# Recognition of a DUF2513 protein by a nanobody

The target was a DUF2513 domain-containing protein from Bacillaceae. Its site comprised helical surfaces and an adjoining loop, where hydrophobic side chains lay among several glutamates.

Target sequence: MRRKTMKRDMELIRELLFLIEAQDSIHSQLKIPEEMDRNYVVYQLNLMEQAGLTENNIRYASDQPFYIHSQLTWPGHDFLDSIRNESIWQKSKDSLKSKGLELGQVSFGILTDLVKMKVKESLGMIE

Starting nanobody (VHH, 124 residues): QVQLQESGGGLVQAGGSLRLSCTTSGFTFSTGVISWFRQAPGEEREFVGAIGWDGSFTDYADSVKGRFTISRDNAKNTFYLQMNSLKTEDTAVYYCAKRERDYLPRYASEMDYWGQGTQVTVSS

Predicted structure:
């Protein structure tokens, strides 16, 4: 499906966090891969800002986003670091699937707590 | 530094199978994803699938799910794309690729290293 419904997309949000972190300077516009729908990306960036993960400056011409700047906040970096490891990310998703849940079916707070638990397990801090 | 080389392409009849190899060199201690892409004449490179270097993660484009399998030979740092039930629309040059920084396996524009490509032709 080329066009997605306007919903919070945690897989894309994770990918956007990587792209924002990888910017060449704090003054650079965010380079959006051609494969991504720009309007859908902007929807996610707005949600990320509402969640305190990013600070954005987005400008429009003819209802199209022509200027996109985004940078990670301190909490944004913390969240990215907790989900950066592919094994931790996959284990978190697997735990949800074992309970019949998908990423879009849990609150951000529950997802955050689940990821923290998986990190602690990988470090031997809990069973 | 990192070098990627594909092999195993060729001509095959529809319904047939083919296995491509991606031989890697220059890795030291890498976490990451090796991605396969393909490009038909006149089209953009299209994501096919990806595997984590440790084998704990695979991802496939919907168009190839259930027909293609990606695997790794740890002893030789070689990644394989097993293609079964081939269709004429699978005809393309197949590339392996790697992104140096992060796990963004589906985006050709984000890849840092590319192989030279190997031609796969599926005849009807």
């Amino acid at each position: 499906m080329r066009r997605k419904t306007m919903k919070r997309d945690m897989e894309l949000i994770r990918e956007l966090l990587f792209l924002i972190e990888a910017q060449d300077s704090i003054h650079s516009q965010l380079k959006i891969p051609e494969e991504m729908d720009r309007n859908y990306v902007v929807y996610q960036l707005n949600l990320m800002e509402q969640a305190g993960l990013t600070e954005n400056n987005i400008r429009y011409a003819s209802d199209q986003p022509f200027y996109i700047h985004s940078q990670l906040t301190w909490p944004g970096h913390d969240f990215l670091d907790s989900i950066r490891n592919e094994s931790i990310w996959q284990k978190s998703k697997d735990s949800l699937k074992s309970k019949g849940l998908e990423l879009g079916q849990v609150s951000f707070g529950i997802l955050t707590d689940l990821v923290k638990m998986k990190v602690k397990e990988s470090l031997g801090m809990i069973e | 530094q990192v070098q990627l080389q594909e092999s195993g392409g060729g001509l095959v009849q529809a319904g047939g199978s083919l296995r491509l190899s991606c031989t890697t060199s220059g890795f030291t201690f890498s976490t990451g994803v090796i991605s396969w892409f393909r490009q038909a004449p006149g089209e953009e490179r299209e994501f096919v699938g990806a595997i984590g270097w440790d084998g704990s993660f695979t991802d496939y484009a919907d168009s190839v799910k259930g027909r293609f399998t990606i695997s790794r030979d740890n002893a030789k740092n070689t990644f394989y794309l097993q293609m079964n039930s081939l269709k004429t629309e699978d005809t393309a040059v197949y590339y392996c690729a790697k992104r140096e920084r992060d796990y963004l396996p589906r985006y050709a524009s984000e890849m840092d290293y590319w192989g030279q490509g190997t031609q796969v032709t599926v005849s009807s």

Positions are numbered sequentially, not by an antibody scheme. At the start, the binder's CDR3 loop covered target Glu15, Phe18 and Leu19 and reached the target loop spanning Pro33 to Met36, while CDR2 met target Glu86.

All structures and binding effects described here were computed by a structure prediction model, and none was measured in a laboratory. In each round, a script mutated the best design so far, called the template.

## The target loop and the helix at Glu86

Round 1 combined p.Arg106Tyr and p.Tyr107Thr in CDR3 and ranked worse, leaving the template unchanged. Binder Arg106 had only grazed target Glu35, whereas Tyr107 had hydrogen-bonded to target Glu15 and rested against Pro33, Glu35 and Met36. The variant could not be placed reliably. Threonine was plausibly too short to span that surface, though either mutation could have been responsible.

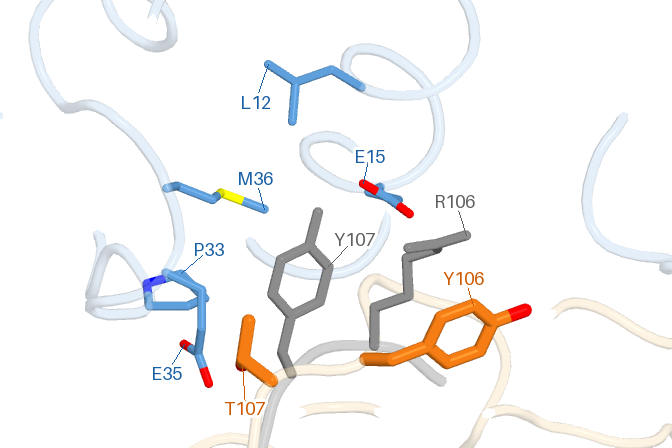
Mutations p.Tyr107Thr and p.Arg106Tyr are overlaid on the earlier pose, with old side chains gray, new ones orange, and target Leu12, Glu15, Pro33, Glu35 and Met36 blue. Each close-up shows one of several predicted models, with close polar atoms joined by dashes; the discussion ignores those that don't recur across predictions.

In round 2, p.Phe57Asn in CDR2 was predicted to bind better and became the template. Asparagine lay against target Glu86, as phenylalanine had, but the binder shifted. Its Tyr103 moved from target Glu86 to Phe18, and its Ser109 gained a hydrogen bond to the backbone of target Glu34. Binder Asp102 left target Phe18 and the like charge of Glu21. The benefit may have come from this repositioning.

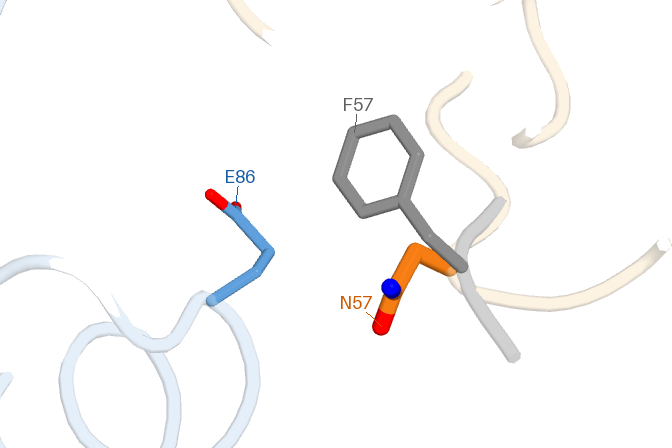
Mutation p.Phe57Asn is shown beside target Glu86, with the old binder overlaid on the new pose.

Round 3 paired the reversion p.Asn57Phe with p.Pro105Tyr in CDR3, ranked better, and was carried forward. Binder Pro105 had made no lasting contact, but tyrosine, with its longer reach and hydroxyl group, hydrogen-bonded to target Glu86 and Gln90. The restored Phe57 touched target Glu86 and Ser87, and binder Asp59 met target Gln90. Since this template differed from the start only by Tyr105, that mutation accounted for the net gain so far.

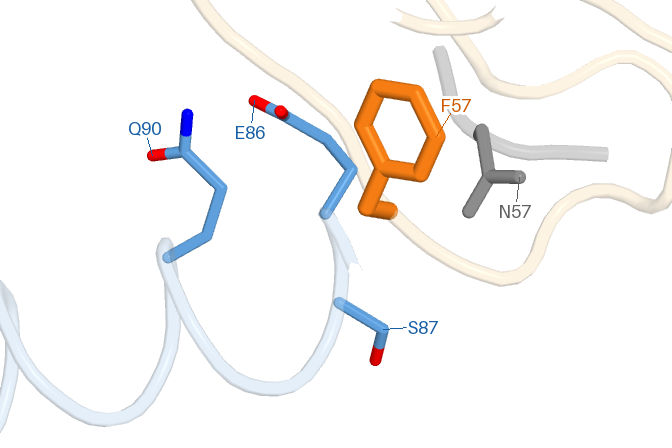
Mutation p.Asn57Phe is shown with target Glu86, Ser87 and Gln90.

## CDR3 across target Phe18 and Glu35

With p.Tyr103Leu, the round 4 variant was predicted to bind far worse and was discarded. Binder Tyr103 had leaned on target Phe18, and with leucine no dependable pose emerged. Hydrophobic character alone seemed insufficient, perhaps because a branched side chain could not reproduce the broad face of a ring.

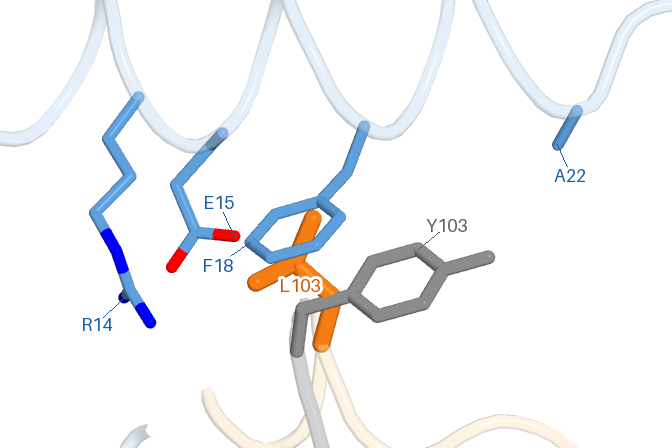
Mutation p.Tyr103Leu is overlaid on the earlier pose, near target Arg14, Glu15, Phe18 and Ala22.

Round 5 introduced p.Leu104Lys, p.Tyr105Arg and p.Ala108Lys, a set computed to be strongly unfavorable and not kept. In the template, Leu104 had touched target Glu15, Tyr105 had bonded to target Glu86 and Gln90, and the Ala108 backbone had bonded to target Glu35. The variant's placement was uncertain. Added positive charge thus gave no automatic advantage on an acidic surface, although the individual effects could not be separated.

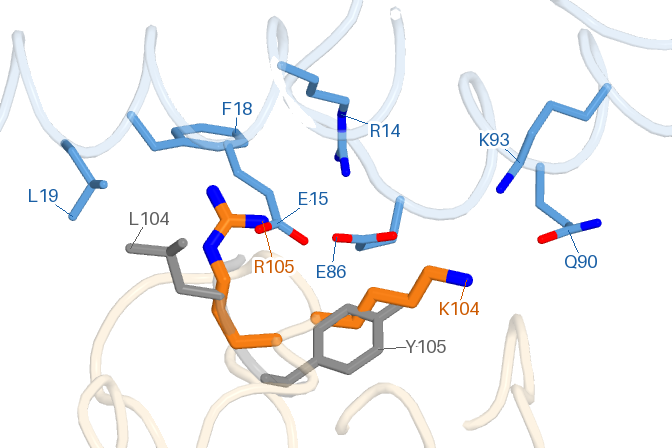
Mutations p.Tyr105Arg and p.Leu104Lys appear with target residues including Glu15, Phe18, Glu86 and Gln90.

The single mutation of round 6, p.Tyr107Asn, ranked far worse, and the template stood. The binder's ring had lain against target Glu35 and Met36, and without it the model found no convincing arrangement. Asparagine could still form hydrogen bonds, so the missing property was probably tyrosine's reach or packing surface.

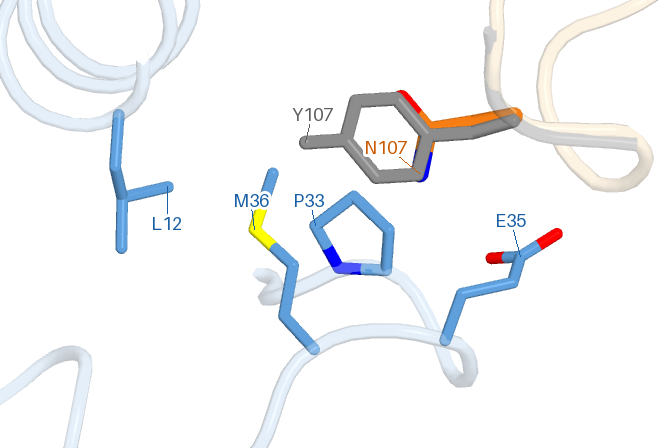
Mutation p.Tyr107Asn is shown with target Leu12, Pro33, Glu35 and Met36.

Round 7 joined p.Tyr103Leu to p.Tyr107Arg; the variant was predicted to bind far worse and was dropped. It lacked both the ring facing target Phe18 and the ring facing target Glu35 and Met36, and it had no trustworthy pose. Because Leu103 alone had already been very damaging, the round revealed little about arginine at binder position 107.

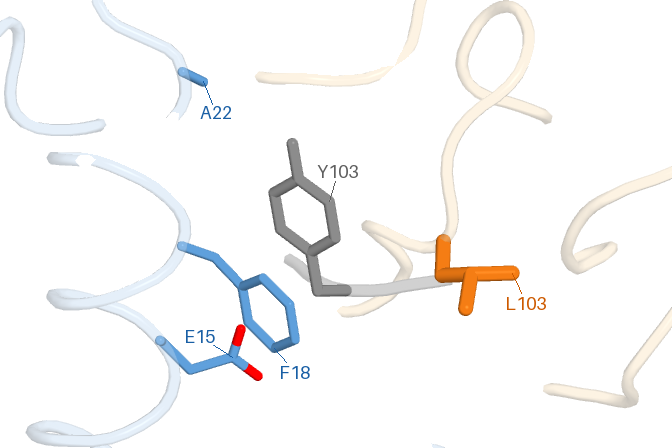
Mutation p.Tyr103Leu is superimposed on the earlier pose, beside target Glu15, Phe18 and Ala22.

In round 8, p.Phe29Ser in CDR1 accompanied p.Arg99Gly and p.Ala108Lys in CDR3. The combination was computed to be favorable, and all three entered the template. Binder positions 29 and 99 made no persistent target contact before or after, and Lys108 kept alanine's backbone hydrogen bond to target Glu35.

Elsewhere, binder Phe57 reached target Gln90, Asp59 formed a salt bridge with target Lys93 and left the like charge of Glu86, and Tyr103 extended onto target Leu19. Binder Tyr105 lost its contacts with target Glu86. Glycine may have let CDR3 settle differently, or lysine may have suited the acidic loop, but no single mutation could be credited.

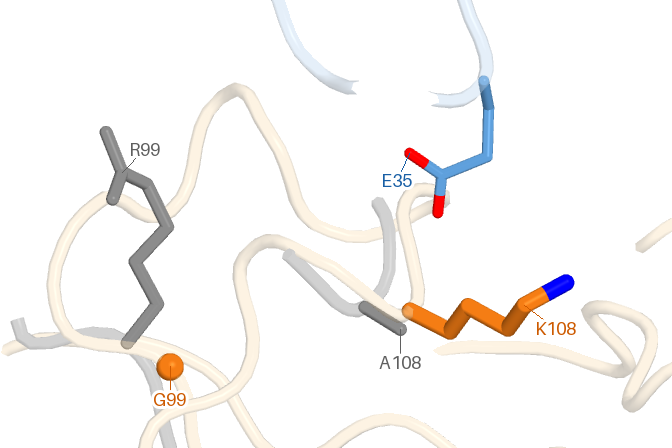
Mutations p.Ala108Lys and p.Arg99Gly are shown with target Glu35.

## CDR2 and CDR3 on the two sides of the site

Round 9 tested p.Phe57Thr, which ranked far worse and was not retained. Phenylalanine had spanned target Glu86, Ser87 and Gln90, whereas threonine reached only Glu86. The backbone hydrogen bond between binder Ser56 and target Ser87 also disappeared, and new CDR3 contacts with target Lys31 and Pro33 did not compensate. Given that asparagine had been favorable in round 2, the ring's value seemed to depend on a pose that let it cover more of the helix.

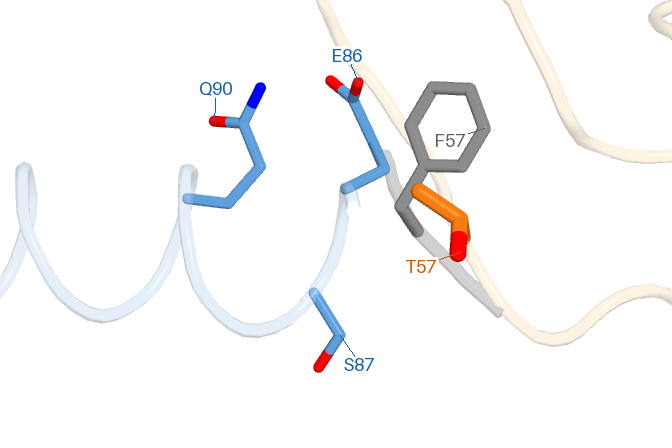
Mutation p.Phe57Thr is shown against target Glu86, Ser87 and Gln90.

Together, p.Arg101Lys, p.Glu110Phe and p.Met111Ile were computed to be highly unfavorable in round 10, so the template remained. Within CDR3, position 101 traded a glancing contact with target Leu19 for one with Ala22, and position 111 stayed uninvolved. Binder Phe110 added target Leu19 to the Pro33 contact that glutamate had made. However, binder Phe57 lost target Ser87 and Gln90, and binder Asp59 also lost Gln90, suggesting that local packing came at the expense of CDR2.

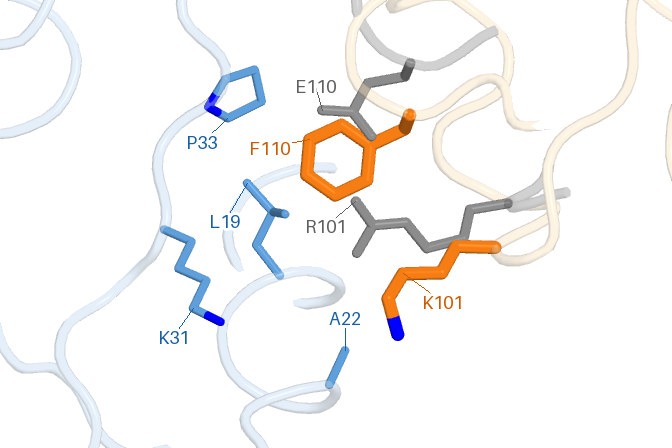
Mutations p.Glu110Phe and p.Arg101Lys appear with target Leu19, Ala22, Lys31 and Pro33.

The round 11 variant, p.Tyr103Met, was predicted to bind far worse and was set aside. Methionine still touched target Phe18 but exchanged Leu19 for Glu86. Although binder Tyr105 regained a hydrogen bond to target Glu86, binder Asp59 approached that same negative charge, and CDR2 lost packing against target Ser87 and Gln90. The rigid tyrosine may have helped to orient the whole binder.

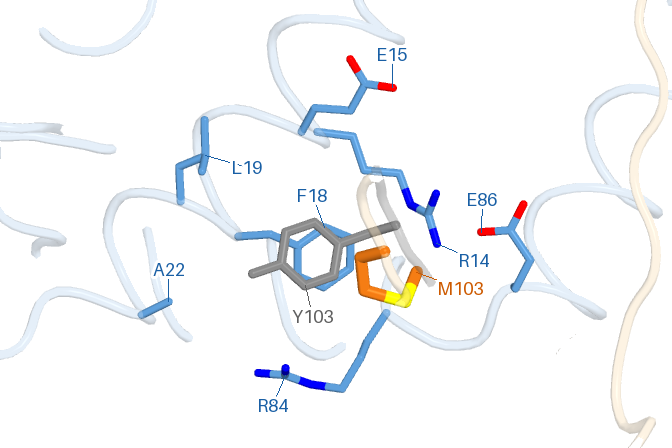
Mutation p.Tyr103Met is shown among target residues including Phe18, Leu19, Arg84 and Glu86.

Round 12 made the reversions p.Ser29Phe, p.Tyr105Pro and p.Lys108Ala, which ranked far worse and were not adopted. Binder Tyr105 had hydrogen-bonded to target Gln90 and the Lys108 backbone to target Glu35, while Ser29 had no regular partner. No reliable pose was obtained. Losing the tyrosine was a plausible cause in view of round 3, but its effect was not isolated here.

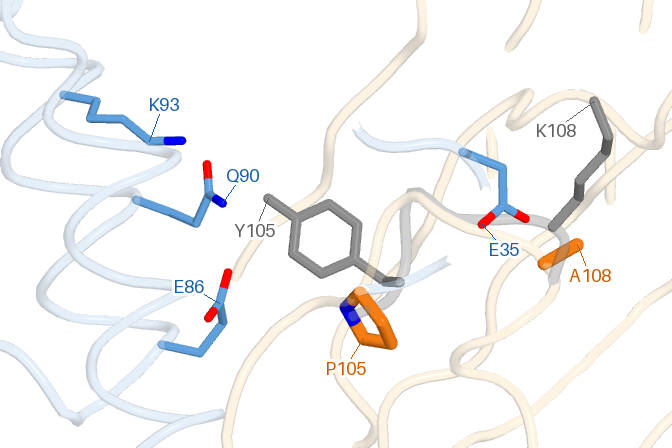
Mutations p.Tyr105Pro and p.Lys108Ala appear with target Glu35, Glu86, Gln90 and Lys93.

In round 13, p.Arg101Ala, p.Lys108Ala and p.Glu110Tyr were computed to be strongly unfavorable, leaving the template intact. Binder position 101 lost its faint contact with target Leu19, and Ala108 preserved the backbone bond to target Glu35. Binder Tyr110 lay against target Leu19 and Pro33 and hydrogen-bonded to the Lys31 backbone, while Tyr105 regained target Glu86. Yet binder Ser56 and Phe57 lost target Ser87, and Tyr103 lost target Leu19. As in round 10, a ring at position 110 coincided with poorer CDR2 contact.

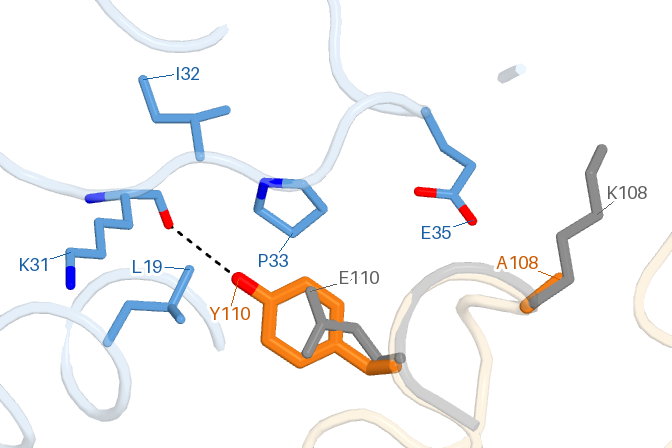
Mutations p.Glu110Tyr and p.Lys108Ala are shown with target Leu19, Lys31, Ile32, Pro33 and Glu35.

Mutation p.Tyr103Asp ranked far worse in round 14 and was rejected. Tyrosine had covered target Phe18 and Leu19, whereas the aspartate variant could not be positioned with confidence. A short, charged side chain was presumably ill suited to a hydrophobic patch bordered by glutamates.

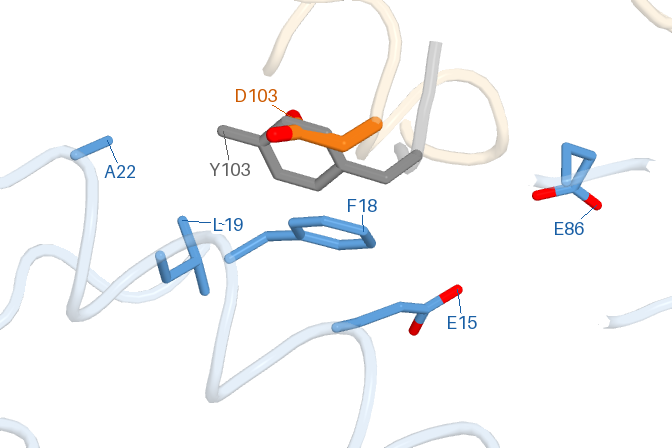
Mutation p.Tyr103Asp is shown with target Glu15, Phe18, Leu19, Ala22 and Glu86.

Round 15 introduced p.Phe57Ile, which was predicted to bind far worse and did not replace the template. Like threonine, isoleucine kept target Glu86 but lost Ser87 and Gln90. Binder Arg101 gained a bond to the target Lys31 backbone, but Ser56 lost its bond to target Ser87 and Asp59 its salt bridge with target Lys93. The similar results for polar and nonpolar branched residues pointed to shape and reach as the likely requirements.

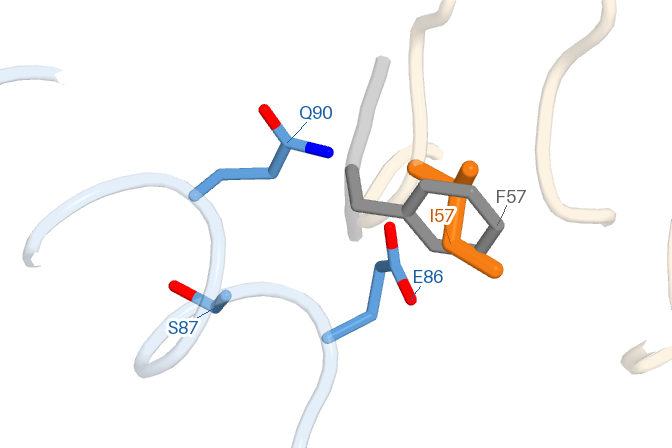
Mutation p.Phe57Ile is shown beside target Glu86, Ser87 and Gln90.

## The interface as a whole

The best design was the round 8 template, which carried p.Phe29Ser, p.Arg99Gly, p.Pro105Tyr and p.Ala108Lys. It ranked far better than the start, and its interface was predicted with confidence.

Final sequence: QVQLQESGGGLVQAGGSLRLSCTTSGFTSSTGVISWFRQAPGEEREFVGAIGWDGSFTDYADSVKGRFTISRDNAKNTFYLQMNSLKTEDTAVYYCAKGERDYLYRYKSEMDYWGQGTQVTVSS

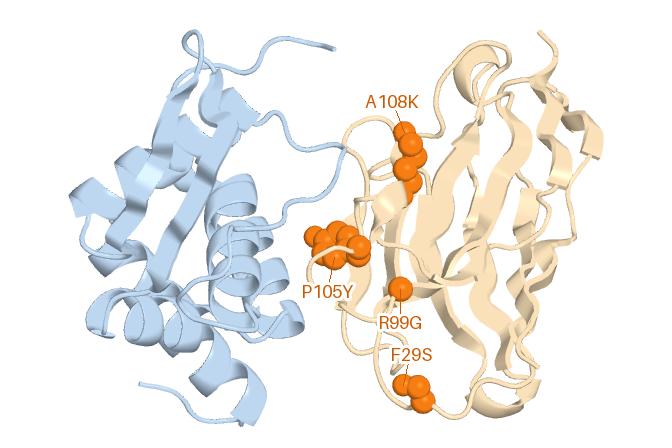
The final complex is shown with the target pale blue, the binder pale orange, and side chains differing from the start as orange spheres.

The predictions favored aromatic binder residues spread across the site: Tyr103 on target Phe18 and Leu19, Tyr107 between target Glu15 and the Pro33 to Met36 loop, Tyr105 bonded to target Gln90 and, in this pose, Phe57 along target Glu86, Ser87 and Gln90. Binder Leu104 added hydrophobic contact with target Leu19.

Around these, binder Asp59, Asp62 and Arg106 formed modelled salt bridges with target Lys93, Lys97 and Glu15, respectively, though none was tested alone. Backbone hydrogen bonds linked binder Ser56 to target Ser87, and binder Lys108 and Ser109 to target Glu35.

The predictions disfavored leucine, methionine or aspartate at binder position 103, asparagine at 107, and threonine or isoleucine at 57. Less conclusively, because other mutations accompanied them, they disfavored rings at 110 and basic residues at 104 and 105. Overall, they favored keeping CDR2 and CDR3 seated together over adding contacts to one loop at the other's expense.